Design review of a minibinder against ribonuclease P protein component

The target is the ribonuclease P protein component from Prosthecochloris.

Target sequence: MDDGQPGCCLQKRDILRGRTAVSRLFAEGRSVRSGRVRLVFLERDASVADAGSSPVRAMFVVSKRNVASAVTRNRLKRLMREAYRLERTEVREYSLPGKAGLLDLAFIYAGKKPANISLHMVRRDIRSLLEDLSGRIGAG

Starting binder sequence: QIELSDDERIDIYKELSKVLLEAEKEAEATGDPEESKRIVKEALSKAFNELIGPFADEGFLPEYFEFLEN

Computed backbone of the complex, before any changes:
């Protein structure tokens, strides 16, 4: 199994994992893109909430087809995790009106050649996505 | 060389995930782990061939499974 947690400050309960949960996210979720990053998101039904999981769970994806180098893929995953960690206060301040505040997220690198990608660039994209998300889930 | 766009790949993952969720429901009803694995793999293979065959390459399904296990 590929290491899904290297160097990230997010807690285990904040990480979206599990074949069924990920499949549901893609099957039922909605998608938006900002710059080099795409976000797929799904509001979870409170009646099926998992005990012990954070209200907002996130996963970070860089496809082999998009980025051939494993070293580069791992670096991009780390950048997206760090960017999300730094920008996530936007999400933590939003409650889902009448829906329990449960949210699954997938951040997918969708940019072209990843030369000279910086944390600042990824943070900008992630922040824009989180602002867009807050408007779509009724928090604003 | 023709490549699927990120939008197209996400749409395909969505359709494959719908098939997977339905197959897992059917497989769970059997109560047999080996039969469950076969039901799921057959459903995904069929969906892959019917829905995305013209756009498929050798790397797509391995990428999708890697994606699910991340």
């Amino acid at each position: 199994m590929d290491d899904g947690q290297p160097g990230c400050c997010l807690q285990k309960r904040d990480i979206l994992r599990g074949r069924t949960a990920v499949s549901r996210l893609f099957a039922e979720g909605r998608s938006v893109r900002s710059g080099r990053v795409r976000l797929v998101f799904l509001e979870r039904d409170a009646s099926v909430a998992d005990a012990g999981s954070s209200p907002v769970r996130a996963m970070f994806v860089v496809s082999k087809r998009n980025v051939a180098s494993a070293v580069t893929r791992n670096r991009l995953k780390r950048l997206m995790r760090e960017a999300y960690r730094l920008e996530r206060t936007e999400v933590r301040e939003y409650s889902l009106p009448g829906k329990a505040g449960l949210l699954d997220l997938a951040f997918i690198y969708a940019g072209k050649k990843p030369a000279n990608i910086s944390l600042h660039m990824v943070r900008r994209d992630i922040r824009s996505l989180l602002e867009d998300l807050s408007g779509r889930i009724g928090a604003g | 060389q023709i490549e699927l766009s990120d939008d197209e790949r996400i749409d395909i993952y969505k359709e494959l995930s719908k098939v997977l969720l339905e197959a897992e429901k059917e497989a769970e009803a059997t109560g047999d782990p080996e039969e469950s694995k076969r039901i799921v793999k057959e459903a995904l293979s069929k969906a892959f061939n019917e829905l995305i065959g013209p756009f498929a390459d050798e790397g797509f399904l391995p990428e999708y499974f890697e994606f699910l296990e991340n």

All structures and binding outcomes described here are computed predictions, and none is a laboratory measurement.

The first candidate changes the binder's aspartate 7 to tyrosine, tyrosine 13 to glutamate and glutamate 63 to leucine. Predicted binding is much weaker. In the starting design, Asp7 forms a salt bridge with target Arg38, Tyr13 lies against target Phe26, and Glu63 hydrogen-bonds to target Ser63. Each replacement discards the chemistry suited to its partner, but the candidate cannot be placed reliably on the target, and the blame cannot be divided.

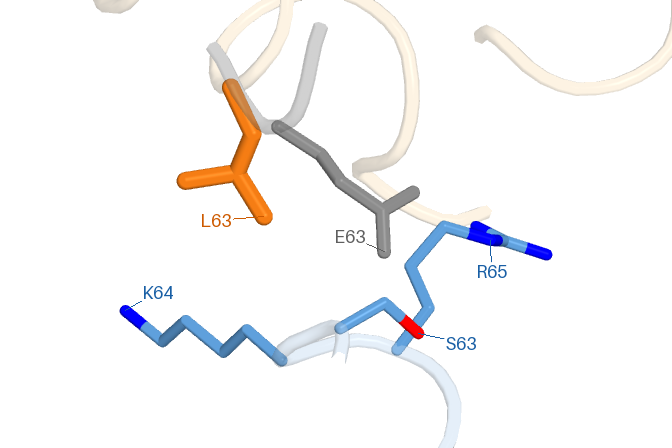
Glutamate 63 to leucine, overlaid on the earlier pose near target Ser63, Lys64 and Arg65, with the old side chain gray, the new one orange and target residues blue. The close-ups each come from a single predicted structure, whose polar contacts are dashed; the text goes by what most predictions agree on, which may be fewer bonds.

Changing arginine 9 to glycine and phenylalanine 67 to tryptophan is predicted to be severely damaging. Binder Arg9 sits near the like charge of target Arg65, while Phe67 rests on target Val61. The new pose is uncertain. Any relief from repulsion may be outweighed by glycine loosening the first helix or by tryptophan crowding its site.

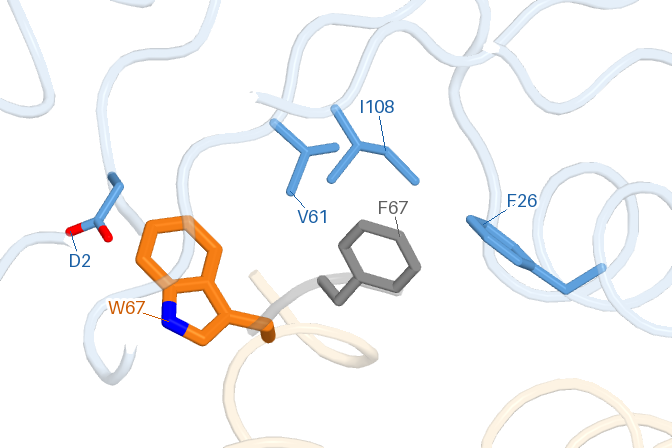
Phenylalanine 67 to tryptophan, overlaid on the earlier pose near target Phe26, Val61 and Ile108.

With glutamate 24 changed to histidine, the binder is predicted to bind far more weakly. Its Glu24 only grazes target Arg19 and Thr20, and no dependable pose emerges for the variant. So light a contact does not explain the loss, although a negative charge near that arginine may matter.

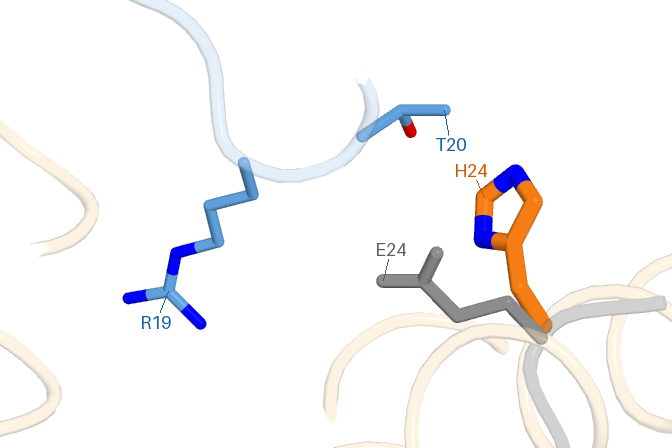
Glutamate 24 to histidine, beside target Arg19 and Thr20.

The next candidate combines tyrosine 13 to lysine with glutamate 63 to leucine, and predicted binding is again much weaker. The binder gives up the ring that meets target Phe26 and the carboxylate that bonds to target Ser63, and its placement becomes unclear. The shift toward positive charge may also suit this basic surface poorly.

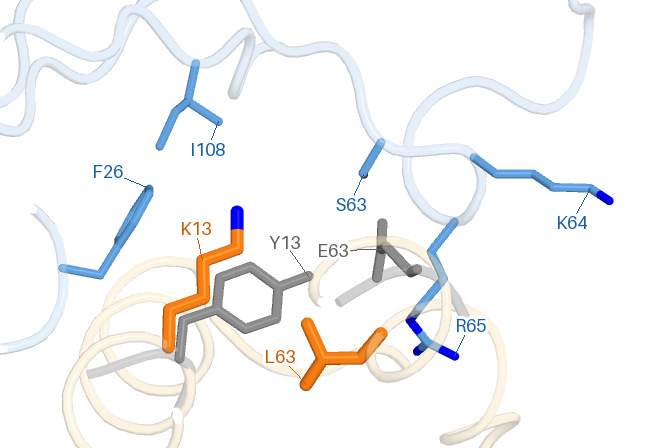
Glutamate 63 to leucine and tyrosine 13 to lysine, overlaid on the earlier pose near target Phe26, Ser63, Lys64 and Arg65.

Together, lysine 14 to valine, aspartate 57 to serine and glutamate 69 to alanine are predicted to be highly damaging. Binder Lys14 hydrogen-bonds to the backbone of target Ala27 and Gly29, which a valine side chain cannot do. Binder Asp57 and Glu69 form salt bridges with target Arg65 and Arg19, respectively. Removing these polar anchors at once may be why no convincing complex forms.

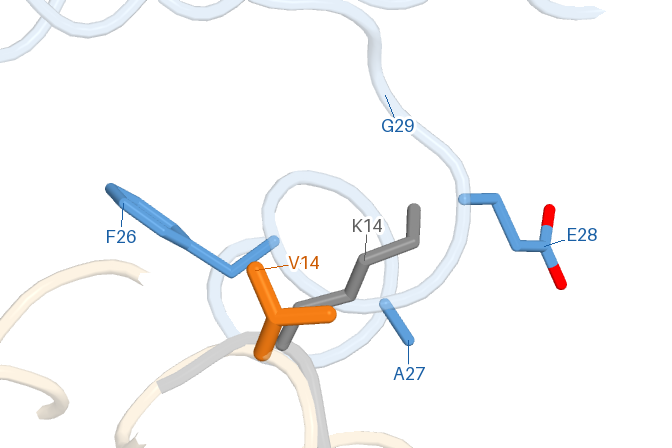
Lysine 14 to valine, beside target Phe26, Ala27, Glu28 and Gly29.

A candidate with arginine 9 to valine and leucine 20 to lysine is predicted to bind much more weakly. Its position on the target is unresolved. Valine removes the charge near target Arg65, but lysine puts a new one where binder Leu20 lay against target Arg19, possibly trading one repulsion for another.

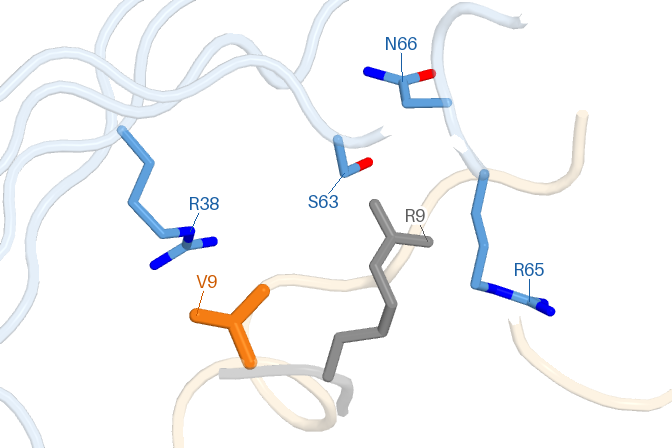
Arginine 9 to valine, overlaid on the earlier pose near target Arg38, Ser63, Arg65 and Asn66.

When arginine 9 is changed to tryptophan, predicted binding is stronger. The like-charge pairing with target Arg65 disappears, and the broad ring settles against target Ser63 and Ile108. Binder Ile10, Phe60 and Glu63 also gain contacts with target Ile108, Arg65 and Lys64, respectively. The benefit probably combines charge relief with new packing, which glycine and valine are less able to offer, though neither was tried alone. This candidate becomes the working design.

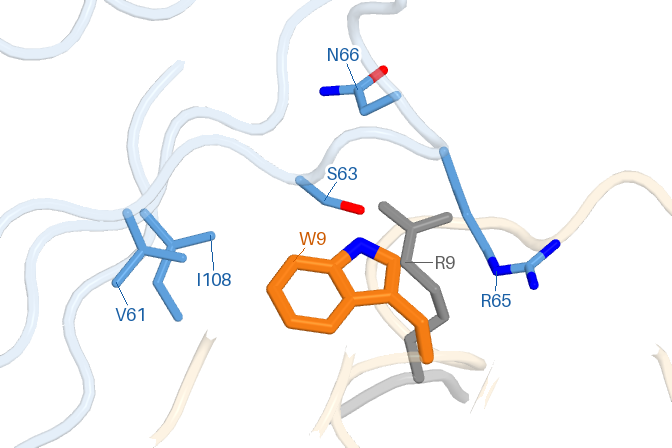
Arginine 9 to tryptophan, among target Val61, Ser63, Arg65, Asn66 and Ile108.

Changing glutamate 66 to tryptophan is predicted to be very damaging. Binder Glu66 forms a salt bridge with target Lys64, whereas the tryptophan finds no lasting partner. Binder Trp9 and Ile10 also lose target Ile108, with Trp9 now touching target Arg65. The charge pair may help hold the wider interface in place.

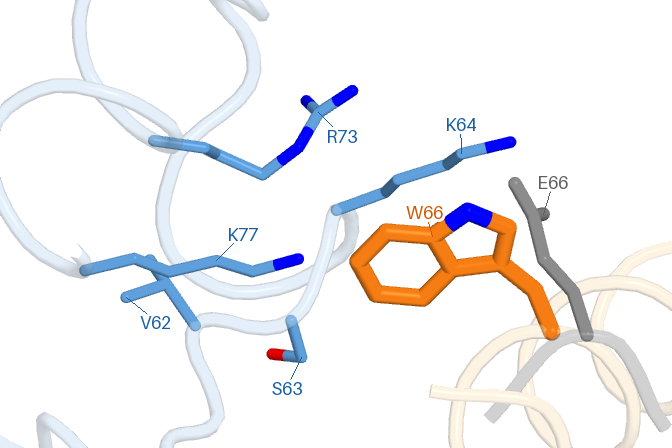
Glutamate 66 to tryptophan, near target Val62, Ser63, Lys64, Arg73 and Lys77.

With lysine 14 to arginine and asparagine 70 to glutamine, the binder is predicted to bind more tightly. Its Arg14 keeps the hydrogen bonds to the backbone of target Phe26, Ala27 and Gly29, a role that suits arginine's donor-rich tip, but no longer packs against Ala27. At the binder's end, Gln70 still touches target Met59, and a bond to the backbone of target Leu16 gives way to one from its own backbone to target Arg17. These modest shifts do not clearly explain the gain. Both substitutions join Trp9 in the working design.

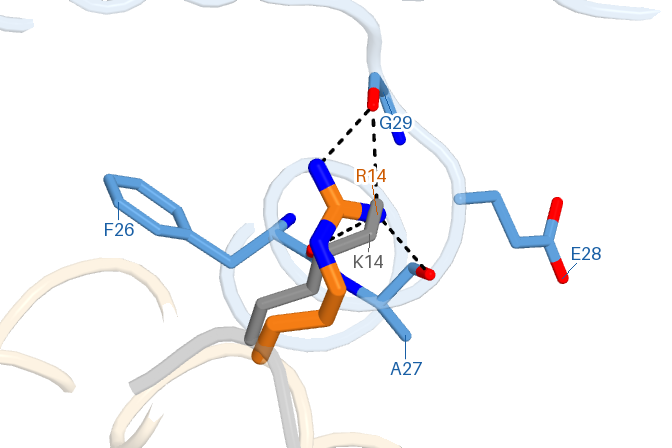
Lysine 14 to arginine, beside target Phe26, Ala27, Glu28 and Gly29.

For glutamate 63 to proline with phenylalanine 67 to histidine, predicted binding is far weaker. In the working design, Glu63 hydrogen-bonds to the backbone of target Lys64 and pairs with target Arg65, while Phe67 covers a hydrophobic patch of target Val22, Phe26, Met59 and Val61. The variant has no trustworthy pose. Proline may distort the binder's third helix, and histidine is probably too polar for the patch.

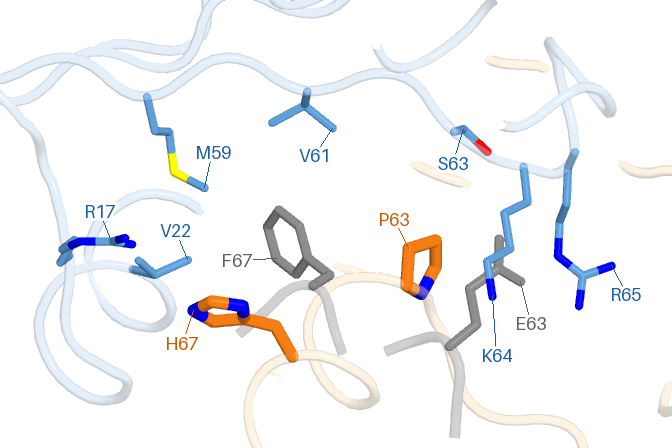
Glutamate 63 to proline and phenylalanine 67 to histidine, overlaid on the earlier pose near target Val22, Met59, Val61, Lys64 and Arg65.

The single substitution of glutamate 63 to aspartate is predicted to weaken binding. The shorter acid forms a salt bridge with target Lys64 but loses the bond to its backbone and the pairing with target Arg65. Binder Arg14 and Gln70 also lose packing against target Phe26 and Met59. Charge alone seems insufficient here, and glutamate's extra length may allow a better fit.

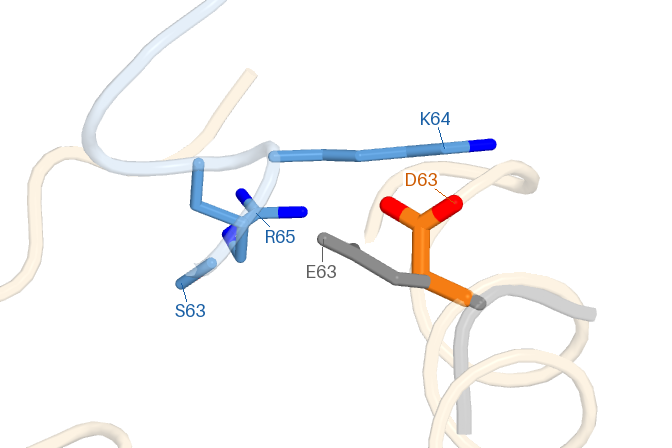
Glutamate 63 to aspartate, beside target Ser63, Lys64 and Arg65.

A candidate carrying phenylalanine 60 to tyrosine and leucine 68 to arginine is predicted to bind far more weakly. Binder Phe60 rests against target Arg65, and Leu68 against target Arg19, Val22 and Ser23. The new contacts cannot be established. Arginine beside another arginine and a valine looks less suitable than an added hydroxyl, but the substitutions are not tested separately.

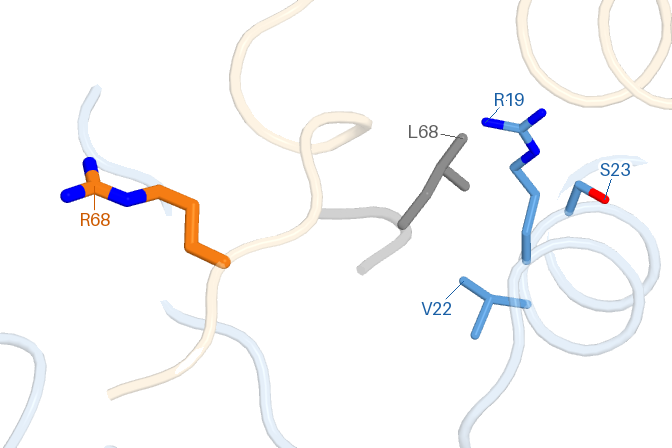
Leucine 68 to arginine, overlaid on the earlier pose near target Arg19, Val22 and Ser23.

Changing glutamate 15 to threonine, serine 17 to glycine and leucine 21 to valine is predicted to be strongly damaging. Binder Glu15 has no regular partner, but Ser17 fits against target Ser23 and Ala27, and Leu21 against target Ser23 and Arg24. The complex is no longer well defined. All the new residues are smaller and less inclined to form a helix, so both packing and the binder's first helix may suffer.

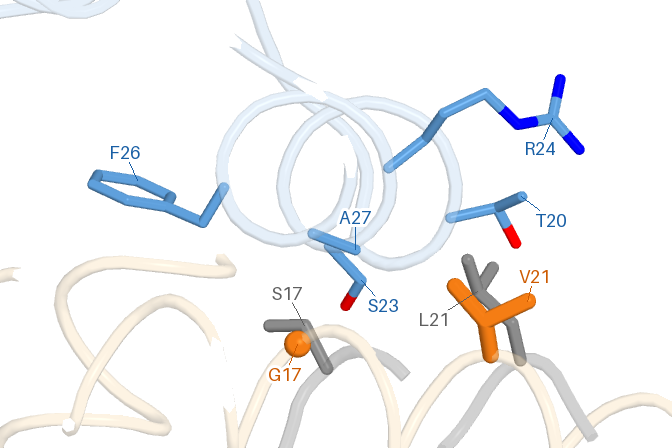
Leucine 21 to valine and serine 17 to glycine, near target Ser23, Arg24, Phe26 and Ala27.

With isoleucine 10 to leucine, leucine 21 to isoleucine and phenylalanine 67 to isoleucine, predicted binding is stronger. Binder position 10 trades target Ile108 for Phe26, Arg38 and Val40. Binder Ile21 keeps target Ser23 but leaves Arg24, and binder Ile67 keeps target Phe26 and Val61 but leaves Val22 and Met59. Elsewhere, binder Asp6 gains a salt bridge with target Arg38, and binder Tyr13 packs against target Phe26. The group seems to improve the hydrophobic fit around Phe26, though no member can be credited alone. All three enter the working design.

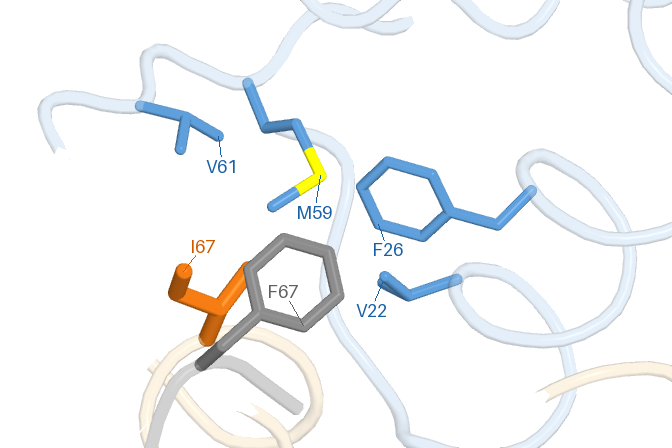
Phenylalanine 67 to isoleucine, among target Val22, Phe26, Met59 and Val61.

The combination of glutamate 15 to threonine, serine 17 to glycine and phenylalanine 48 to tyrosine is predicted to bind much more weakly. Binder positions 15 and 48 make no persistent target contact before or after. Binder Ser17 nestles against target Ser23, Phe26 and Ala27, whereas glycine only brushes Ser23 and Ala27. Despite some new contacts elsewhere, binder Trp9 loses target Ile108 and Leu10 loses target Phe26. Glycine is a plausible cause, although effects on the binder's fold remain possible.

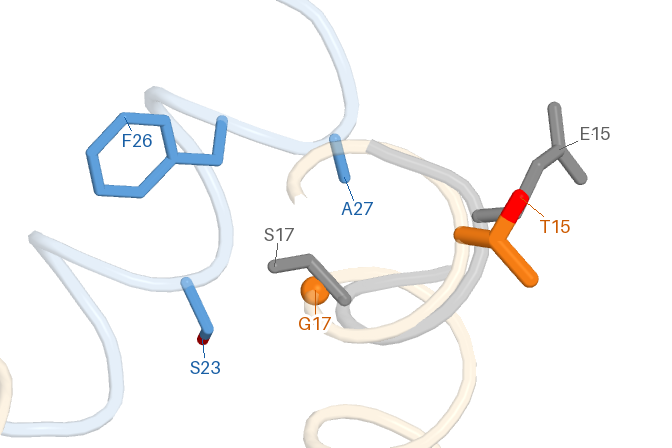
Serine 17 to glycine and glutamate 15 to threonine, with target Ser23, Phe26 and Ala27.

For isoleucine 21 to valine with glycine 59 to serine, predicted binding is weaker. Binder Val21 still meets target Ser23, position 59 stays clear of the target, and binder Leu20 and Leu68 even gain contacts with target Ser23 and Arg19. The contacts offer no clear reason for the decline.

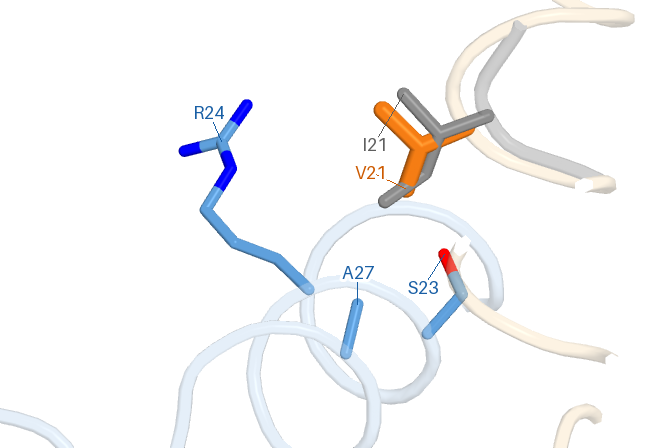
Isoleucine 21 to valine, beside target Ser23, Arg24 and Ala27.

Combining isoleucine 21 to valine, glutamate 24 to arginine and glycine 59 to serine is predicted to be severely damaging. The change at 24 is all that separates this from the previous, milder loss. Binder Glu24 forms a salt bridge with target Arg19 in the working design, and the arginine instead hydrogen-bonds to target Ser23. Binder Asp6, Trp9 and Tyr13 also lose packing against target Arg38, Ile108 and Phe26. Together with the histidine result, this suggests that position 24 needs its negative charge.

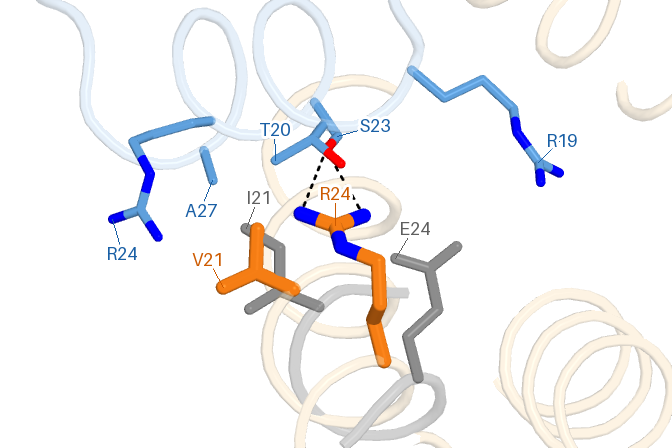
Glutamate 24 to arginine and isoleucine 21 to valine, near target Arg19, Thr20, Ser23 and Arg24.

A candidate with serine 17 to glycine, serine 36 to alanine and glutamate 63 to aspartate is predicted to bind much more weakly. Binder Gly17 again only skims target Ser23 and Ala27, and position 36 lies off the interface. This time Asp63 preserves the glutamate's contacts with target Ser63 and Lys64, but binder Glu66 loses its salt bridge to that lysine. Aspartate alone was less harmful in an earlier design, so glycine may add to the loss.

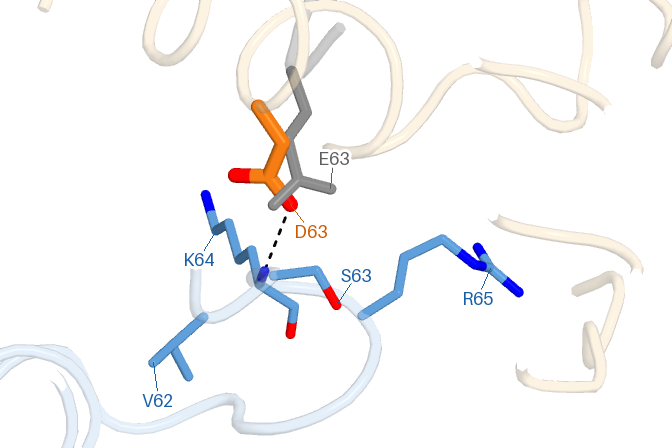
Glutamate 63 to aspartate, beside target Val62, Ser63, Lys64 and Arg65.

The best design overall carries Trp9, Leu10, Arg14, Ile21, Ile67 and Gln70. Its predicted binding is much stronger than that of the starting design, and its interface is modelled with confidence.

Final binder sequence: QIELSDDEWLDIYRELSKVLIEAEKEAEATGDPEESKRIVKEALSKAFNELIGPFADEGFLPEYFEILEQ

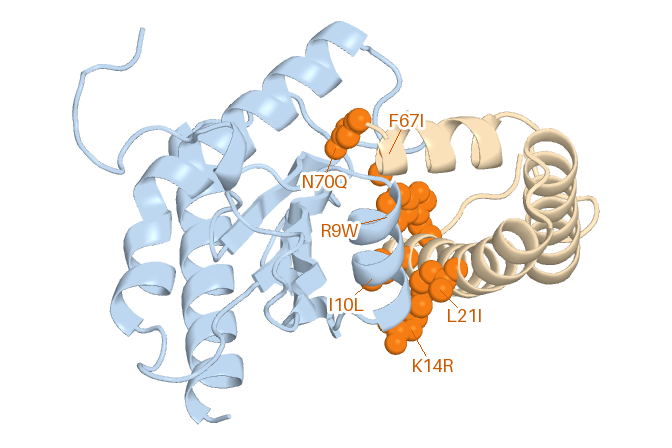
The final complex, with the target pale blue, the binder pale orange and the side chains that differ from the start as orange spheres.

The predictions favor a binder whose first and third helices cover the hydrophobic surface around target Val22, Phe26, Val40, Val61 and Ile108. Binder Leu10, Tyr13, Ile67 and Leu68 gather around Phe26, and a large, uncharged ring at position 9 reaches Ile108. Serine at 17 and isoleucine at 21 fit against the target helix bearing Ser23, while arginine at 14 donates hydrogen bonds to the backbone at that helix's end.

Around this core, the predictions favor acids facing the target's basic residues: binder Asp6 and Asp7 toward target Arg33 and Arg38, Glu24 and Glu69 toward target Arg19, and Glu63 and Glu66 toward target Lys64. Single substitutions support the glutamates at 24, 63 and 66 most directly. The predictions argue against removing those charges, shortening the acid at 63 or placing positive charge near target Arg19 or Arg65. On the less direct evidence of combined substitutions, they also discourage glycine at 17 and charged or strongly polar replacements at 13, 67 and 68.